Biochemist: The target is a DUF7793 domain-containing protein from Echinicola: MQYITTNTQEFQLLDNGIIFSRVLPNKYLELEDGRENLKAVATLAPGKRVAIVVDISQAKGISKECRALYGTKQCAEIQYAAGIVAKSKFSKLLGKFFLGFNKPLFPIRLFSDSTMAMEWLKTMKDDEKK

The starting nanobody is: QVQLQESGGGLVQPGGSLRLSCAASGFTFSNYIMSWVRQAPGEGREWVSDILFNGNVTFYADSVKGRFTIARDNVKNTLYLLMDSLKSDDTAVYYCARDRITYRYSFKNPYDHWGQGTQVTVSS

The predicted pose of the binder on its target:
Amino acid sequence: MQYITTNTQEFQLLDNGIIFSRVLPNKYLELEDGRENLKAVATLAPGKRVAIVVDISQAKGISKECRALYGTKQCAEIQYAAGIVAKSKFSKLLGKFFLGFNKPLFPIRLFSDSTMAMEWLKTMKDDEKK
Amino acid sequence: QVQLQESGGGLVQPGGSLRLSCAASGFTFSNYIMSWVRQAPGEGREWVSDILFNGNVTFYADSVKGRFTIARDNVKNTLYLLMDSLKSDDTAVYYCARDRITYRYSFKNPYDHWGQGTQVTVSS
């Protein structure tokens, strides 16, 4: 299984083991969407944590509750690093809102370019010993 | 043939406890995310809890968090829901559901198989 589309995002498992994802055009992410998206990631890479690139350039927004989900231990059991790609002025503000409240349980960084996000993620390692 | 069979429902007083079981057959149980979903009389179906493949990640609806525990036994192919501190609002038919695994996951129909349900009644 290499590709999944949820109501709000599409996901592709790349040959290097990183997941590339994009928020579908004009989607607003509610808490339920965040849960479905985490289940999609877990389904693409069962039994291990993954690094993910998420392109939010076409996203409409994200609820406070959905953002909080990505700071939970449940999310950290699925993802060990994330690169957020925002190509437009609006999506960069959205990305800063997503990242604005600190101390995530795994590294998350904002990029204007998916290539830069991918190169950063290649330097990251899952230090989880499971 | 995929089969899901719930059991363990019944009548219980407020504050009481029940353990629901769901026996699974006809598929590789450990390859699927499993869920509990409930339906009160005259209501739509309400998601209760999810458990991922090896059981290490669980999600709960806010209405049940702290009171319900989902678990799975991948050797016995059985899904569980331990319900504590039951309230009248928990009265419903409880369904075991298998989460869909497809290349095009559809939010509209997240589950591809359902059990027949087991009735839980919380009566004061």

Every structure and outcome here is computed rather than measured.

Numbering sequentially along each chain, what does the binder mutation Phe59Met in CDR2 do?

Structural biologist: Computed binding goes down. Phenylalanine rests against target Arg35 and Gln74, whereas methionine leaves the complex without a reliable pose, suggesting that a flat ring suits this surface.

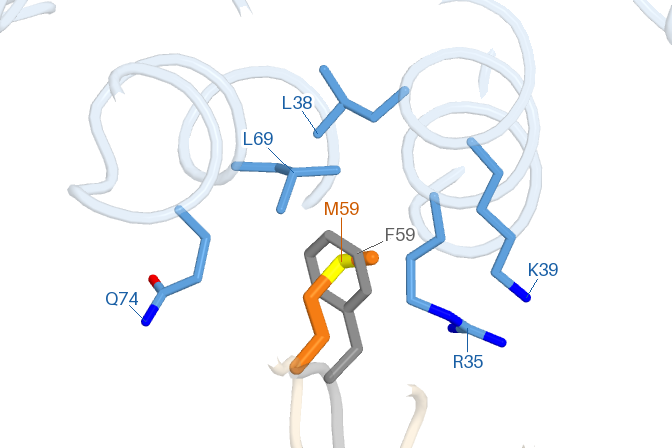
Phe59Met is shown with the old side chain gray, the new one orange, and target residues, including Arg35 and Gln74, blue. Only one of the repeated predictions is pictured each time, with dashes for its possible hydrogen bonds; the discussion ignores those that don't recur across predictions.

Biochemist: And Val57Tyr, in the same loop?

Structural biologist: The predicted effect is negative, so the starting design remains the current lead. Valine nestles against target Gln74, Glu77 and Ile78. Tyrosine may be too bulky, though its placement is uncertain.

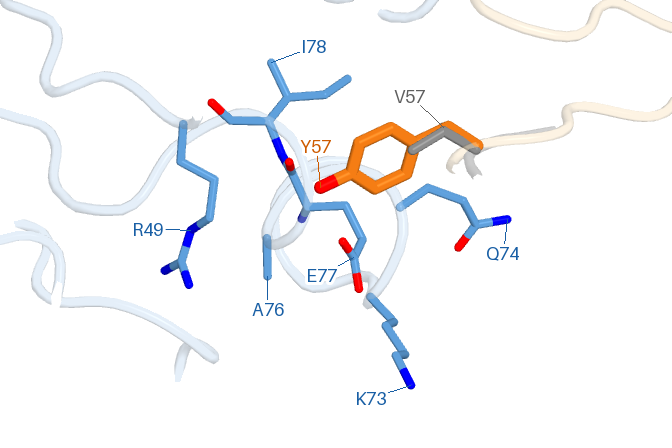
Val57Tyr is overlaid on the earlier pose, near target Gln74, Glu77 and Ile78.

Biochemist: What about Phe107Arg with Pro110Arg, in CDR3?

Structural biologist: Computed binding goes up, and both carry forward. Phe107 lay against target Asn7 and Glu36; Arg107 forms salt bridges with target Glu32, Asp33 and Glu36. Pro110 had no stable contact, while Arg110 approaches the like-charged target Lys39. Binder Phe59 also gains target Leu38. Complementing the acidic patch plausibly helps, but this trial cannot separate the mutations.

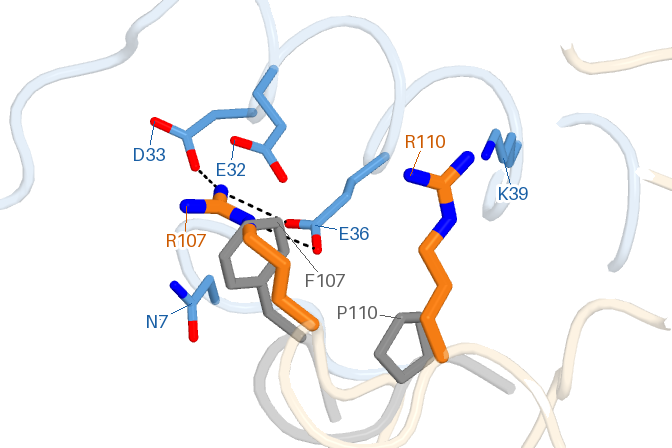
Phe107Arg and Pro110Arg appear with target Glu32, Asp33, Glu36 and Lys39.

Biochemist: Thr58Gln in CDR2 with Tyr103His in CDR3?

Structural biologist: Computed binding is about unchanged, and neither is kept. Thr58's backbone hydrogen bond to target Gln74 gives way to a glancing contact. His103 preserves the bond to target Thr5, which joins backbones and so need not require tyrosine.

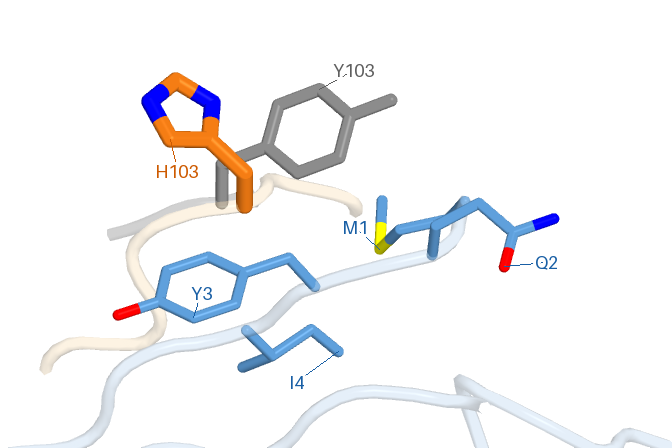
Tyr103His appears with target Met1 through Ile4.

Biochemist: How does Arg110Thr fare?

Structural biologist: Its predicted effect is negative. Threonine removes the positive charge near target Lys39 and makes no lasting contact. That should relieve repulsion, so the contacts don't explain the result.

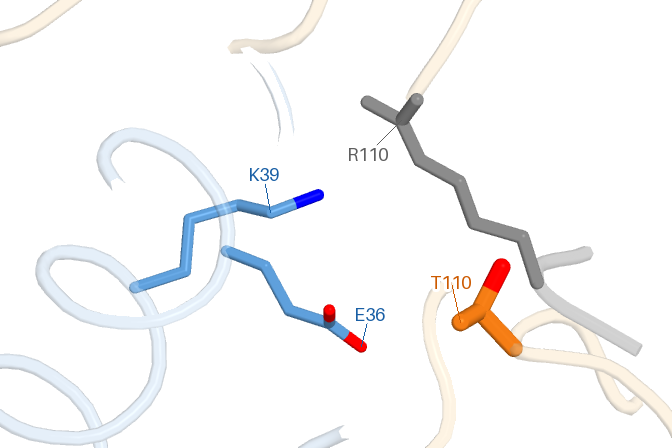
Arg110Thr appears with target Glu36 and Lys39.

Biochemist: Tyr103Leu together with Arg107Lys?

Structural biologist: Computed binding falls. Leu103 loses the backbone bond to target Thr5, and Lys107 bridges to target Glu32 but not Asp33 or Glu36. Elsewhere, binder Leu52 meets target Ile78, and binder Lys65 nears the like-charged target Arg35. Either mutation could be responsible.

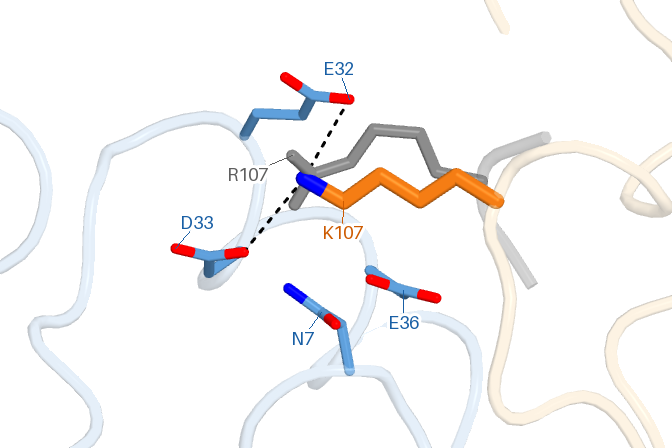
Arg107Lys appears with target Glu32, Asp33 and Glu36.

Biochemist: What about Phe59Arg with CDR3's Ser106Lys?

Structural biologist: The predicted effect is strongly negative. Phe59 leaned on target Arg35 and Leu38, Ser106 had no stable contact, and the variant cannot be placed reliably. Arginine beside target Arg35 might be repelled, though the lysine could also contribute.

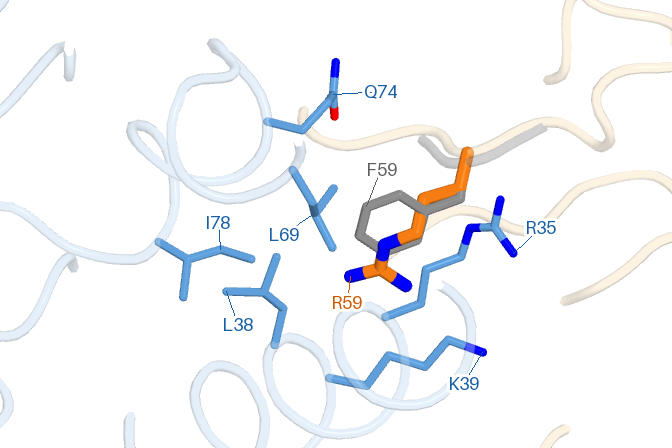
Phe59Arg is overlaid on the earlier pose, near target Arg35, Leu38 and Lys39.

Biochemist: And Phe53Pro in CDR2?

Structural biologist: Computed binding goes down sharply. The ring covered target Ala42 and Thr43; with proline, no convincing arrangement emerges. Proline offers less nonpolar surface and may also distort the loop.

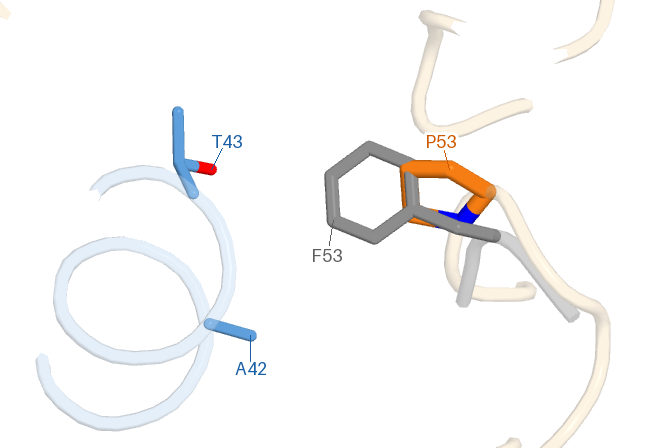
Phe53Pro appears with target Ala42 and Thr43.

Biochemist: What does Phe59Tyr do?

Structural biologist: It has a large negative predicted effect. Packing against target Arg35 and Leu38 gives way to an uncertain pose. Tyrosine adds only a hydroxyl, so the site may lack room or a hydrogen-bond partner for it.

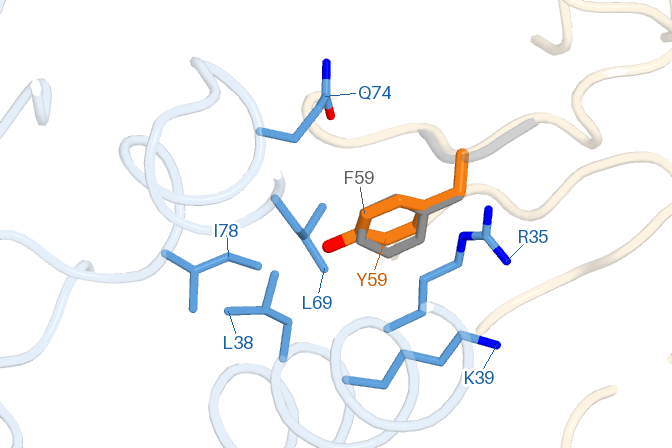
Phe59Tyr is overlaid on the earlier pose, near target Arg35 and Leu38.

Biochemist: And Asp99Glu in CDR3?

Structural biologist: Computed binding goes up greatly, making this the current lead. Glutamate keeps the salt bridge to target Lys39 and, being a methylene longer, also packs against it. Binder Tyr105 gains packing with target Ile4 and a hydrogen bond to target Thr43, which binder Ile101 lets go. The extra reach may allow CDR3 to settle differently.

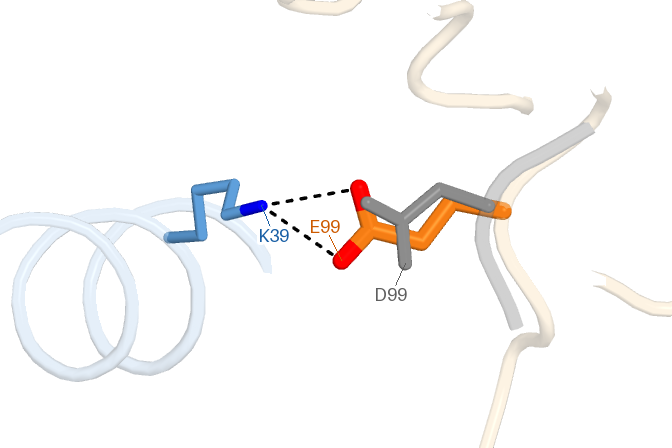
Asp99Glu appears with target Lys39.

Biochemist: Glu99Asp combined with Tyr105Ser?

Structural biologist: Computed binding drops steeply. Asp99 retains the bridge to target Lys39 but not the packing. Tyr105 lay against target Ile4, Thr6, Glu36 and Ala40, hydrogen-bonding to Thr43 and Thr5's backbone; serine merely grazes target Asn7. Binder Phe59 also trades target Lys39 for Gln74. Since this undoes the previous gain, serine's share is unclear.

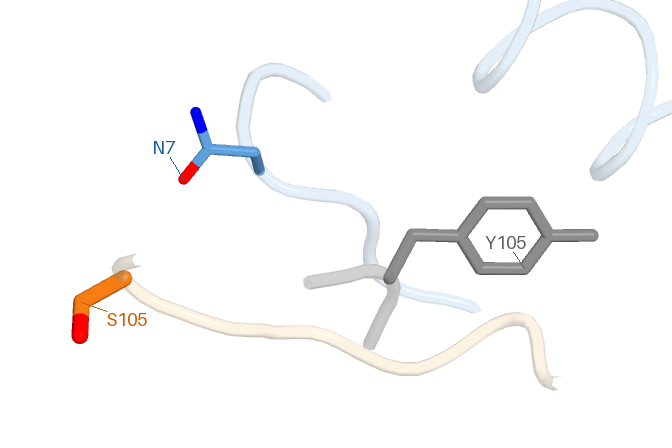
Tyr105Ser appears near target Asn7, with the old binder overlaid on the new pose.

Biochemist: What about Tyr105Asn alone?

Structural biologist: The predicted effect is strongly negative. Asparagine holds none of tyrosine's contacts, and binder Tyr103 loses its backbone bond to target Thr5. Binder Asp50 gains packing with target Lys39, and binder Arg110 a bridge to target Glu36, without compensating. The ring probably anchors this stretch of CDR3.

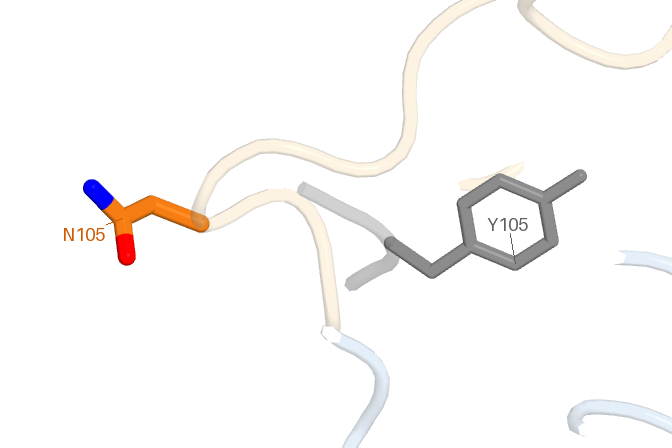
Tyr105Asn is shown with the old binder overlaid on the new pose.

Biochemist: And Arg107Lys by itself?

Structural biologist: Computed binding goes down. Arginine's bridges to target Glu32, Asp33 and Glu36 vanish, and lysine finds no steady partner. Charge alone seems insufficient; arginine's broad guanidinium group can span neighboring carboxylates.

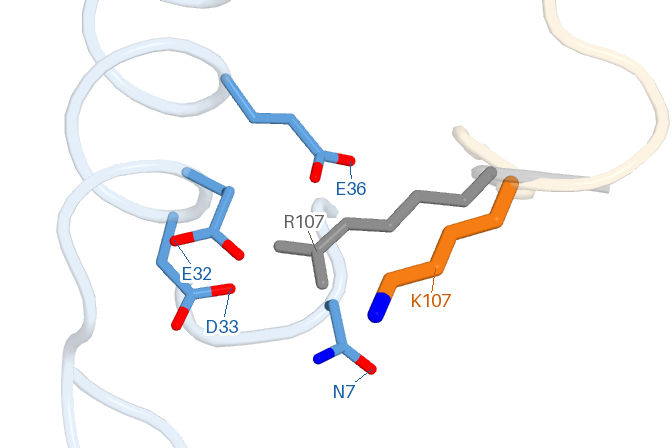
Arg107Lys appears with target Asn7, Glu32, Asp33 and Glu36.

Biochemist: How does Tyr105Glu fare?

Structural biologist: Its predicted effect is negative. Tyrosine's contacts disappear, as does binder Tyr103's bond to target Thr5, although binder Arg107 gains packing with target Glu36. Glutamate lacks the ring and may be repelled by that same acidic residue.

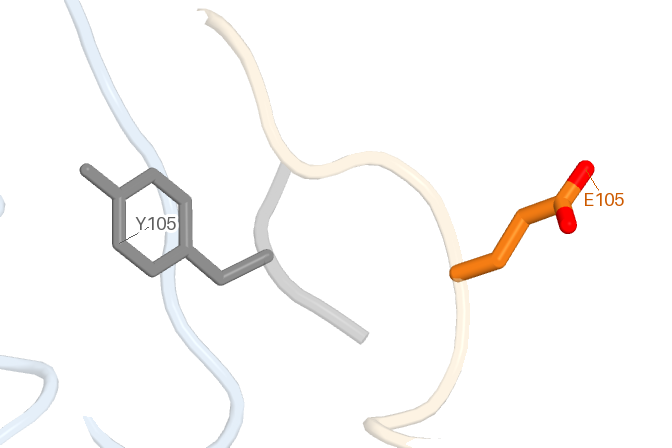
Tyr105Glu is shown with the old binder overlaid on the new pose.

Biochemist: Asp50Ile in CDR2, with Arg107Thr?

Structural biologist: Computed binding goes far down. Asp50 paired with target Lys39, and Arg107 with the acidic patch. Neither replacement can form salt bridges, and no trustworthy pose remains, but their separate costs are unknown.

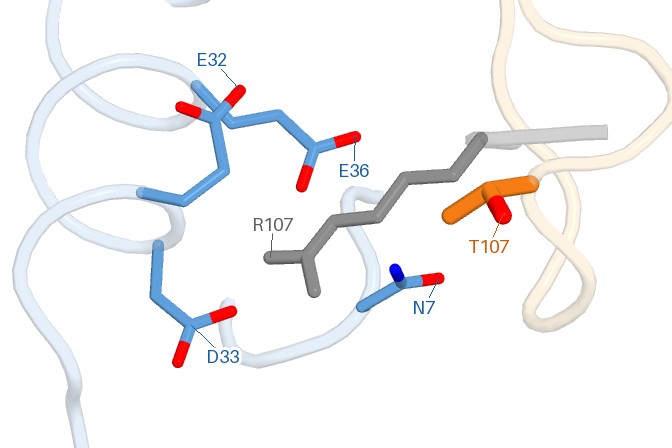
Arg107Thr appears with target Glu32, Asp33 and Glu36.

Biochemist: What does Arg107Glu do?

Structural biologist: The predicted effect is large and negative. The bridges to target Glu32, Asp33 and Glu36 are lost, and glutamate only brushes target Asn7, consistent with repulsion from the acidic patch.

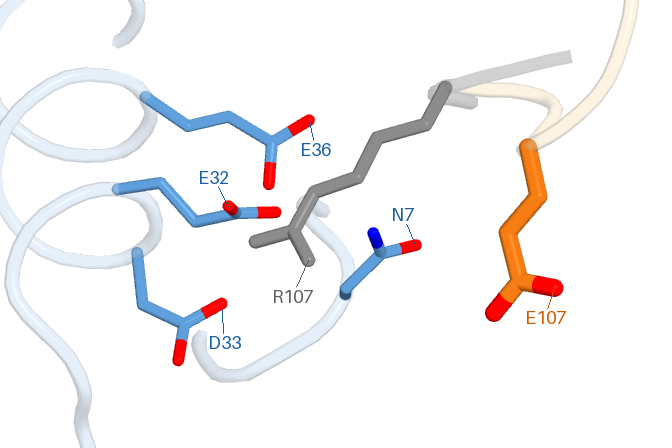
Arg107Glu appears with target Asn7, Glu32, Asp33 and Glu36.

Biochemist: And Tyr105Asp?

Structural biologist: Computed binding falls sharply. Tyrosine's packing and hydrogen bonds shrink to a faint touch on target Asn7, and binder Tyr103 again loses target Thr5. A short polar side chain apparently cannot fill the ring's place.

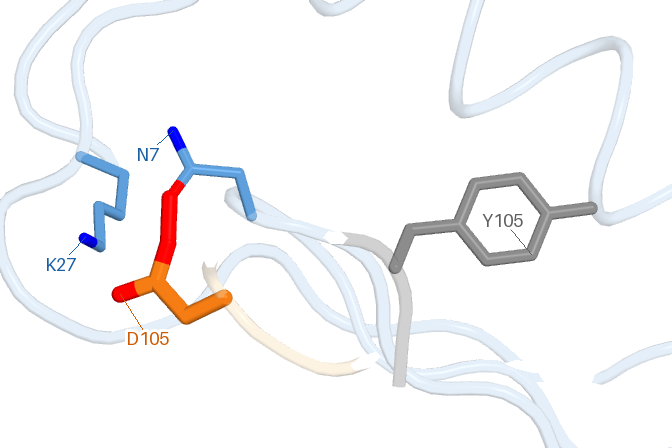
Tyr105Asp appears near target Asn7 and Lys27, with the old binder overlaid on the new pose.

Biochemist: Which design ranks highest overall?

Structural biologist: The one carrying Asp99Glu, Phe107Arg and Pro110Arg, with a confidently modelled interface and computed binding far above the start: QVQLQESGGGLVQPGGSLRLSCAASGFTFSNYIMSWVRQAPGEGREWVSDILFNGNVTFYADSVKGRFTIARDNVKNTLYLLMDSLKSDDTAVYYCARERITYRYSRKNRYDHWGQGTQVTVSS

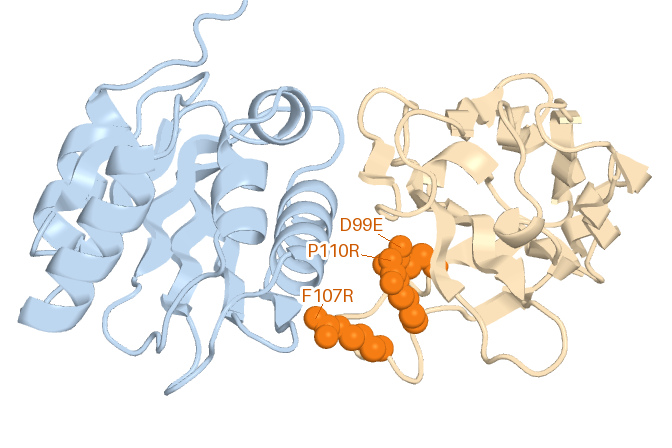
The final complex shows the target in pale blue, the binder in pale orange, and side chains differing from the start as orange spheres.

Biochemist: What does this target want from a binder?

Structural biologist: The predictions favor matching its helical surface charge by charge. Binder Asp50 and Glu99 pair with target Lys39, with glutamate preferred to aspartate at 99, while binder Arg107 spans target Glu32, Asp33 and Glu36. Arginine also outranks threonine at binder position 110, for unclear reasons.

They also favor close packing: binder Phe53 on target Ala42 and Thr43, compact Val57 by target Ile78, and Phe59 against target Arg35, Leu38 and Lys39. Binder Tyr105 links the target's N-terminal strand and helix, joining binder Tyr103 in backbone bonding to target Thr5. Binder Ile33 and Trp47 add packing but are untested.

In the binder, they disfavor proline at 53, tyrosine at 57, smaller polar or acidic residues at 105, and charge reversal at 107. Even the conservative Phe59Tyr, Phe59Met and Arg107Lys lower computed binding, so shape appears to matter alongside chemical class.